Scientist: This site on subunit D of a bacterial V-type ATP synthase mixes positively charged arginines with greasy side chains, across helices and a loop at the start of the chain. How does a nanobody satisfy both kinds of chemistry?

The target is: MILRINPNRMELLKLRKRLALARRGHKLLEDKLEEMMRRFLVLLKDIDKAKIDFTERTRSIVTDLLYCRITSSRRDFEETISKVESHMKLNISTIRIMNVKVPEFEIQELKIDKHYSFFKTSAQLDFVVANAPELIRSLLKLAQLLKTLNILSYEIERTRRRVNALEYILIPSIEETIRYITQKLSEFERGNLVRLMRVKEIVRSH

The starting nanobody is: QVQLQESGGGLVQPGGSLRLSCAASGTISGFNILGWYRQAPGKERELVASIDSEGLQAYAESVEGRFTISRDNVKNTLYLQMNSLKPEDTAMYYCRDFDSGSWGQGTQVTVSS

Co-folded model of the target and the binder:
């Protein structure tokens, strides 16, 4: 690829400055890419931990629900569950990780109302309702981490494309054009020397 | 995400001219490189022109002096003015946003002998 630039010394100086900036930008983007990859790996470990925590809480609550189902009629169980009400207020804001905006979930209010308290034999159901908030928190934590992973993956690929564009397109084009202009200026100066030598020959012969 | 749509292709006689347009939906980064690629039947895509955020233009040797790339940051549009078209320029032409990695669907340019 050849840049469309007039071959003169002013443009050559501008190109050399631009090459230095492009090389510096390339190095900065490479360093940013390496740091994002490191954070990506940490995030994967955090996701694994959150997945395990959510899975264990789900298993515990499902086990307790199974006991409630076994110890009551289907109609009584379904009627009791239908009387549980929940209220949640969720605030979604953004934070920056390496200048990348990712979501942060904040639960401002989480309430679970037990309208079934009239039932004497609901010990396991009381335990399920008491642990439901932490299950919800663990789900939202996992969701937040997964969204962050998707966003960071996109920014990693975007940064890699920028590195590749500098490395394989812009920097080589500037380098090739500098060589071209340098050659053209050298040819022009040699032409001037030939003309000066011919003038000197004419003057001396006369 | 950036979505790209090419237009302006068509059938033209050798020596003719066409102007391709690429409309982008979404925000193009200020440090972005935009480019036009072409793919002839049975050949790989090749980069024919590129332009950076400061307007620095680069061209493949096969199109130097005949093609002019430009961008309108207000309209969010990339252009390729193709002059003195040759049968060898017959190809599907694609625009690309290097930052997002997005490609357009392409516009066919056919130069009939």
């Amino acid at each position: 690829m050849i840049l469309r630039i007039n071959p003169n010394r002013m443009e050559l100086l501008k190109l050399r400055k631009r090459l230095a900036l492009a090389r510096r930008g390339h190095k900065l983007l490479e360093d940013k890419l390496e740091e994002m990859m490191r954070r990506f790996l940490v995030l994967l470990k955090d996701i694994d931990k959150a997945k395990i925590d959510f899975t264990e809480r789900t298993r515990s609550i499902v086990t307790d629900l199974l006991y409630c189902r076994i110890t009551s009629s289907r109609r009584d169980f379904e009627e009791t569950i239908s009387k549980v009400e929940s209220h949640m207020k969720l605030n979604i804001s953004t934070i920056r990780i390496m200048n990348v905006k990712v979501p942060e979930f904040e639960i401002q209010e989480l309430k679970i109302d037990k309208h079934y308290s009239f039932f004497k034999t609901s010990a396991q159901l009381d335990f399920v309702v008491a642990n439901a908030p932490e299950l919800i928190r663990s789900l939202l934590k996992l969701a937040q981490l997964l969204k962050t992973l998707n966003i960071l993956s996109y920014e990693i690929e975007r940064t890699r494309r920028r590195v590749n564009a500098l490395e394989y397109i812009l920097i080589p084009s500037i380098e090739e054009t500098i060589r071209y202009i340098t050659q053209k200026l050298s040819e022009f100066e040699r032409g001037n020397l030939v003309r000066l030598m011919r003038v000197k020959e004419i003057v001396r012969s006369h | 995400q950036v979505q790209l749509q090419e237009s302006g292709g068509g059938l033209v006689q050798p020596g003719g001219s066409l102007r391709l347009s690429c409309a982008a939906s979404g925000t193009i980064s200020g440090f972005n490189i935009l480019g036009w690629y072409r793919q002839a039947p049975g050949k790989e895509r090749e980069l024919v022109a590129s332009i950076d955020s400061e307007g620095l233009q680069a061209y493949a040797e096969s199109v130097e002096g005949r093609f002019t790339i430009s961008r309108d940051n207000v309209k969010n549009t990339l252009y390729l003015q193709m002059n003195s078209l040759k049968p060898e320029d017959t190809a599907m032409y694609y625009c690309r946003d290097f930052d997002s990695g997005s490609w357009g669907q392409g516009t066919q340019v056919t130069v009939s002998s």

Colleague: We can follow it candidate by candidate, numbering each chain sequentially rather than by an antibody scheme. Every structure and outcome here is computed, with effects on binding inferred from how the predicted complexes score, and nothing is measured.

Scientist: The first mutation is F98W in CDR3. The nanobody's F98 rests on target A165 and I169, and its backbone hydrogen-bonds to R161. What does a larger ring do?

Colleague: The score is about level, so the starting design remains the incumbent. W98 covers the same two residues but lacks the hydrogen bond. The extra ring area apparently adds little here.

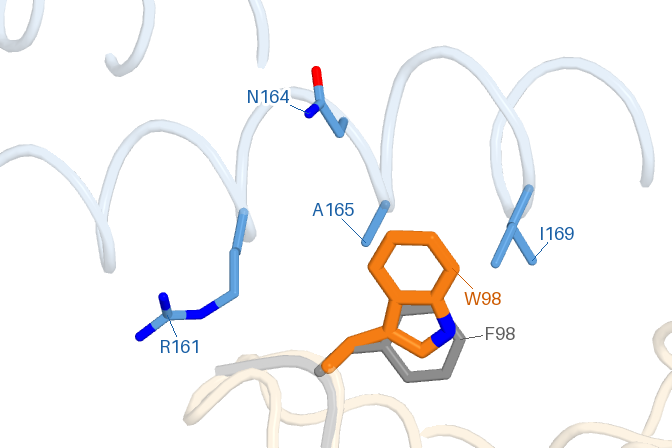
F98W beside target R161, N164, A165 and I169, with the old side chain gray, the new one orange and target residues blue. In every panel, a dashed line is a polar contact in that particular model; the text counts only contacts that most of the models share.

Scientist: What about Y59A with S100Y? In CDR2, Y59 pairs backbones with target I2, and both lies against and hydrogen-bonds to R4. In CDR3, the S100 backbone bonds to target R161.

Colleague: That candidate is inferior by the score, and no reliable pose emerges. Losing the ring against R4 could be responsible, as could the bulk at 100.

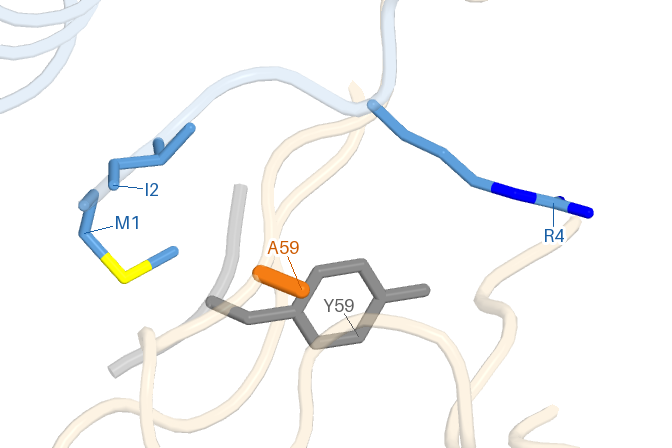
Y59A with target M1, I2 and R4.

Scientist: Suppose the only mutation is Y59P, at that same contact with target I2 and R4.

Colleague: It too scores as inferior, with no dependable placement. Proline lacks an amide hydrogen and restricts the backbone, so it probably disturbs the pairing with I2 as well as removing the ring.

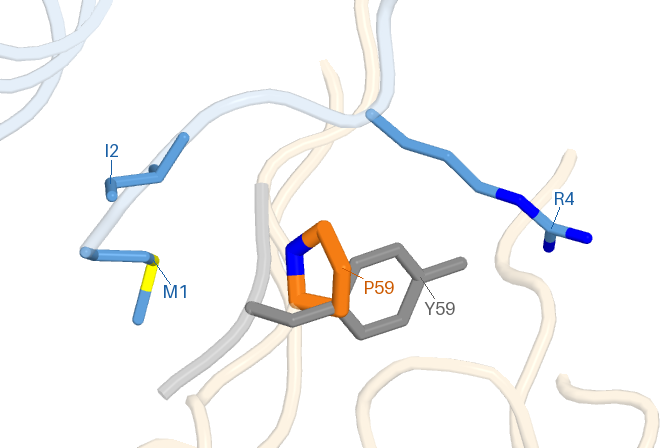
Y59P near target M1, I2 and R4.

Scientist: Also in CDR2, L56 nestles against target L3, I5 and R18. How does L56M fare?

Colleague: The score barely moves, and the incumbent stays. M56 keeps L3 and R18 but lets go of I5, while the nanobody's F31 picks up target R162. One flexible hydrophobic chain seems to stand in for another.

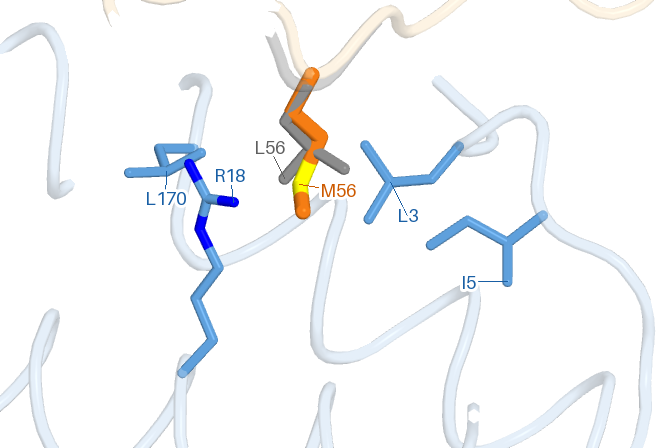
L56M among target L3, I5, R18 and L170.

Scientist: And Y59W, putting a different aromatic where tyrosine meets target I2 and R4?

Colleague: By the score it is inferior, and the model cannot settle on a complex. Aromatic character alone seems insufficient, so tyrosine's size or hydroxyl may matter for this pose.

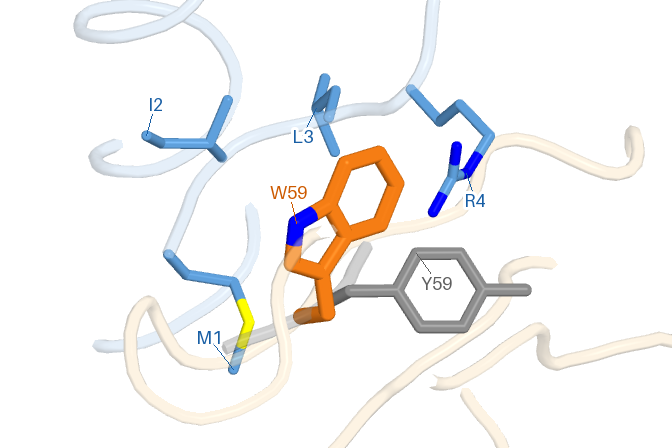
Y59W alongside target M1, I2, L3 and R4.

Scientist: Now L56M comes with D99S. L56 touches target L3, I5 and R18. In CDR3, D99 lies against target R158, forms salt bridges with R158 and R162, and bonds to R161 through its backbone.

Colleague: The pair is inferior by the score and yields no trustworthy pose. Since L56M alone is neutral, suspicion falls on D99S, which removes the negative charge between two arginines.

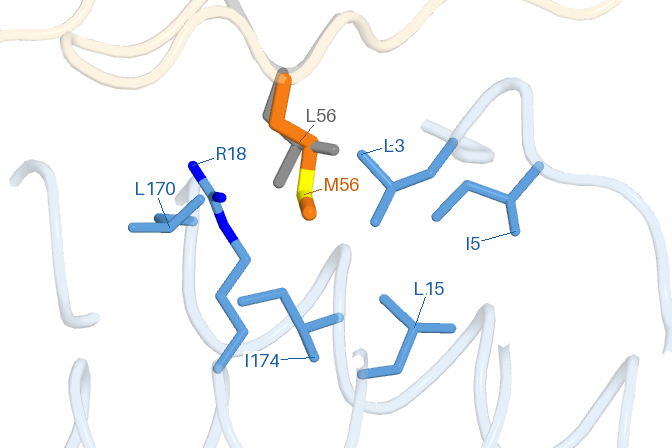
L56M with target L3, I5, L15, R18, L170 and I174.

Scientist: Take D99V with S100T, changing the residue that bridges target R158 and R162 and the neighbor that bonds to R161.

Colleague: Again the score is inferior, and the docking is uncertain. Valine cannot form salt bridges, and both new residues branch close to the backbone, which might strain the loop. Their effects can't be separated.

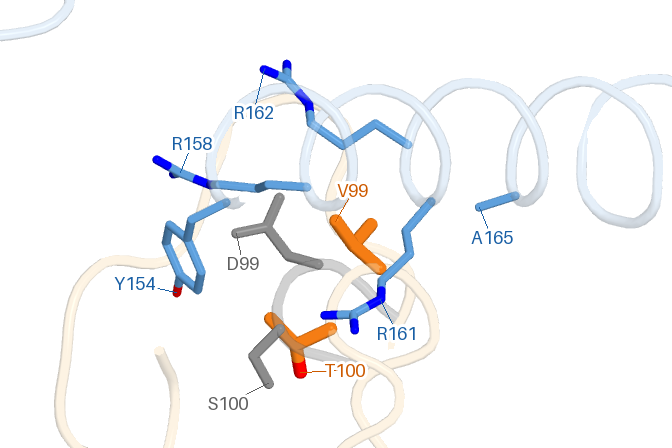
D99V and S100T facing target Y154, R158, R161, R162 and A165.

Scientist: What of I33A with F98W? I33, in CDR1, touches target A165, while F98 contacts R161, A165 and I169.

Colleague: This candidate comes out inferior by the score, without a convincing pose. F98W alone is tolerated, so shrinking residue 33 is the likelier cause, perhaps leaving a gap over the helix.

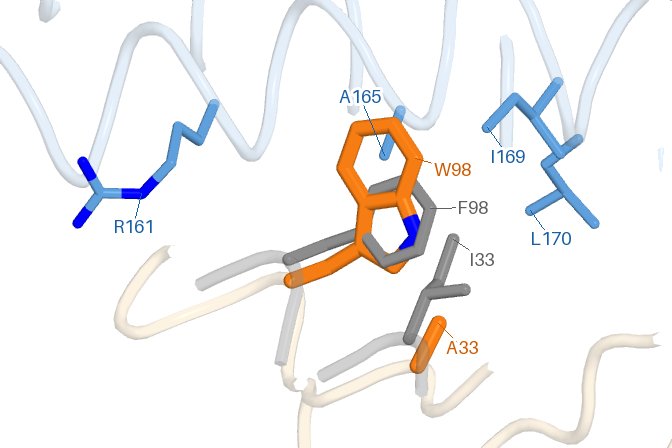
F98W and I33A near target R161, A165, I169 and L170.

Scientist: Then I33K with Y59W, altering the contact with target A165 and those with I2 and R4?

Colleague: The score is roughly unchanged and the incumbent stands, but the nanobody adopts a different pose. K33 lies against target D64 and F127, forming a salt bridge with D64, while W59 has no lasting contact. The tie therefore doesn't show that the original site accepts either mutation.

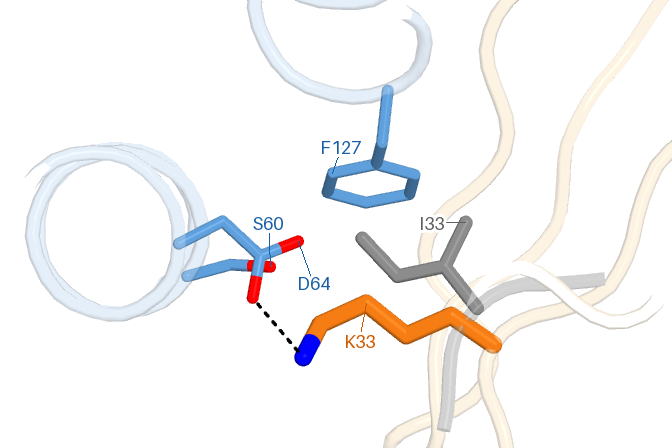
I33K with target S60, D64 and F127, the old binder laid onto the new pose.

Scientist: How about D99F alone, replacing the partner of target R158 and R162 with a ring?

Colleague: It is inferior by the score, with no well-defined complex. Aromatic rings can stack against arginine, but that apparently cannot replace the charge pairing here.

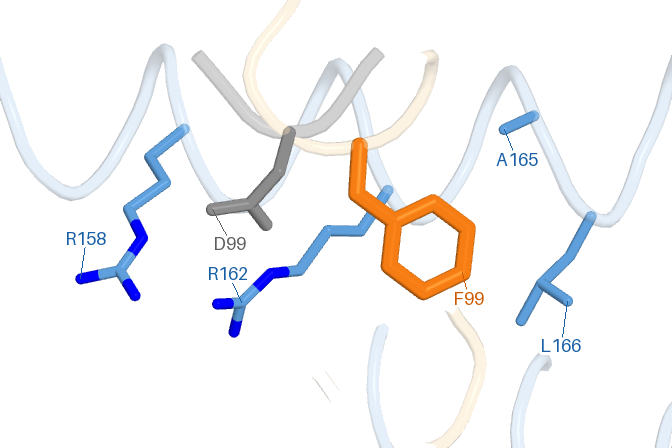
D99F beside target R158, R162, A165 and L166.

Scientist: And I33F, where isoleucine touches only target A165?

Colleague: That candidate is superior by the score and becomes the incumbent. F33 reaches both A165 and I169, and the nanobody's F31 settles onto target R162 and A165. The S29 hydrogen bond to target R162 is lost, as is the contact of F98 with A165. Broader hydrophobic coverage of the helix probably outweighs those losses.

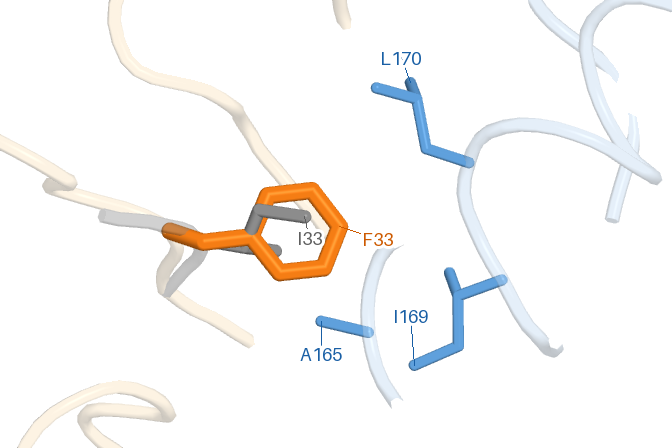
I33F against target A165, I169 and L170.

Scientist: On that background, consider F31L with D99S. F31, in CDR1, now covers target R162 and A165, and D99 still bridges R158 and R162.

Colleague: The score is far inferior, and no credible pose remains. Both mutations alter partners of R162, removing a ring and a charge together, so neither can be blamed alone.

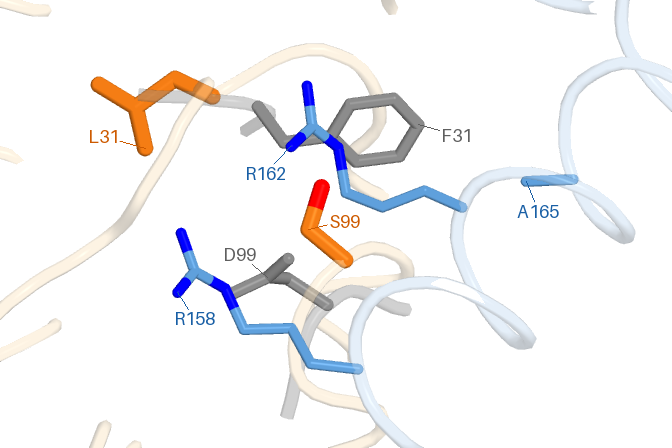
D99S and F31L with target R158, R162 and A165.

Scientist: What happens with L34M and F98W? L34, in CDR1, makes no consistent target contact. F98 now touches target I169 and keeps its backbone bond to R161.

Colleague: Together they are superior by the score, and both enter the incumbent. W98 keeps those contacts and adds A165. M34 stays out of the interface, and Y59 loses its hydrogen bond to target R4. Tryptophan may fit better alongside F33, or methionine may adjust the nanobody's interior, but nothing isolates either on this background.

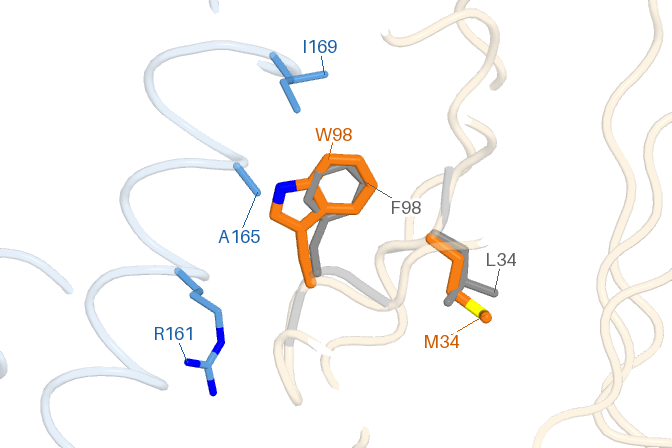
F98W and L34M with target R161, A165 and I169.

Scientist: Would D99T, a small polar residue, serve where aspartate pairs with target R158 and R162?

Colleague: By the score it is far inferior, and the placement becomes unreliable. Threonine can hydrogen-bond but carries no charge. As with the other replacements at 99, losing the salt bridges is the likely explanation.

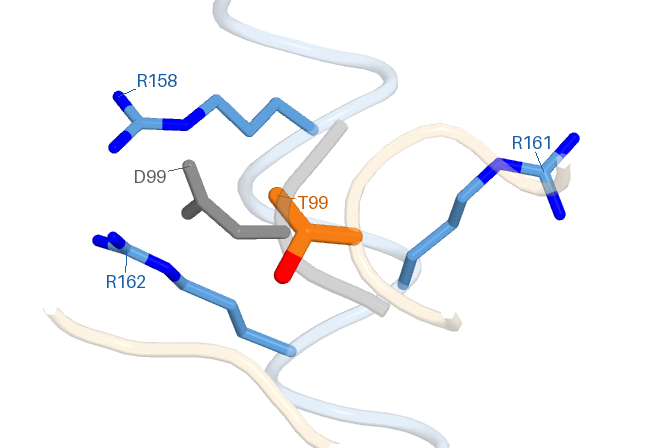
D99T near target R158, R161 and R162.

Scientist: In CDR2, S50 only grazes target M1 and I169. What does S50F do?

Colleague: It scores as superior and joins the incumbent. F50 presses against target M1, I169, L170 and S173. The nanobody's F31 gains target L166, A58 gains L3, and L56 trades I174 for R18. The ring probably fills space that serine leaves open between the target's first residue and the helix.

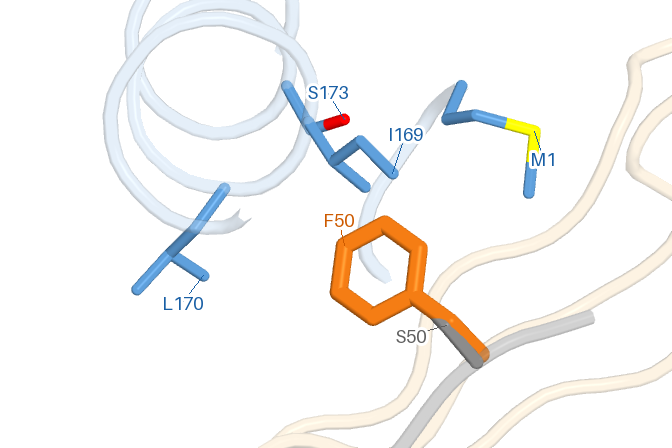
S50F among target M1, I169, L170 and S173.

Scientist: Which design is best overall?

Colleague: The one carrying I33F, L34M, S50F and F98W. It is far superior to the start by the score, though its predicted interface is only moderately confident and real binding is unknown.

Its sequence is: QVQLQESGGGLVQPGGSLRLSCAASGTISGFNFMGWYRQAPGKERELVAFIDSEGLQAYAESVEGRFTISRDNVKNTLYLQMNSLKPEDTAMYYCRDWDSGSWGQGTQVTVSS

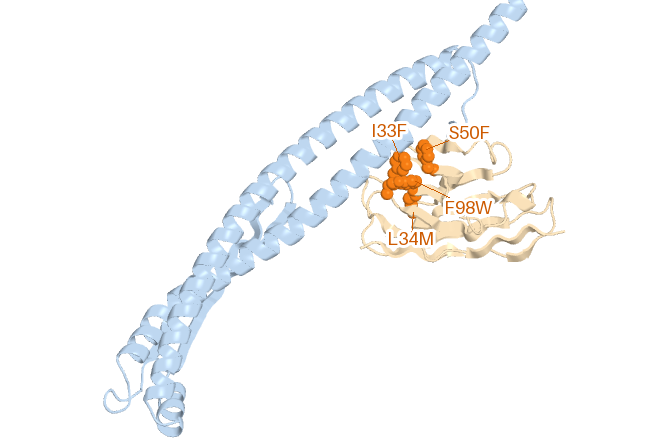
The whole final complex, with the target pale blue, the binder pale orange and side chains that differ from the start as orange spheres.

Scientist: So what does this target want from a binder?

Colleague: The predictions favor aromatic side chains at nanobody positions 31, 33, 50 and 98, covering the target's A165, L166, I169 and L170 and reaching M1. The evidence is clearest for phenylalanine at 33 and 50. Around that patch they favor acids facing arginines, above all D99 against target R158 and R162. The nanobody's D52 and E64 also pair with target R18 and R4, though neither is varied.

Along the target's opening loop, the models favor tyrosine at nanobody position 59, backbone pairing from Q57 and Y59 to target R4 and I2, and a hydrophobic residue at 56. They argue against removing the charge at 99, replacing the tyrosine at 59 and, more tentatively, shrinking the side chain at 33.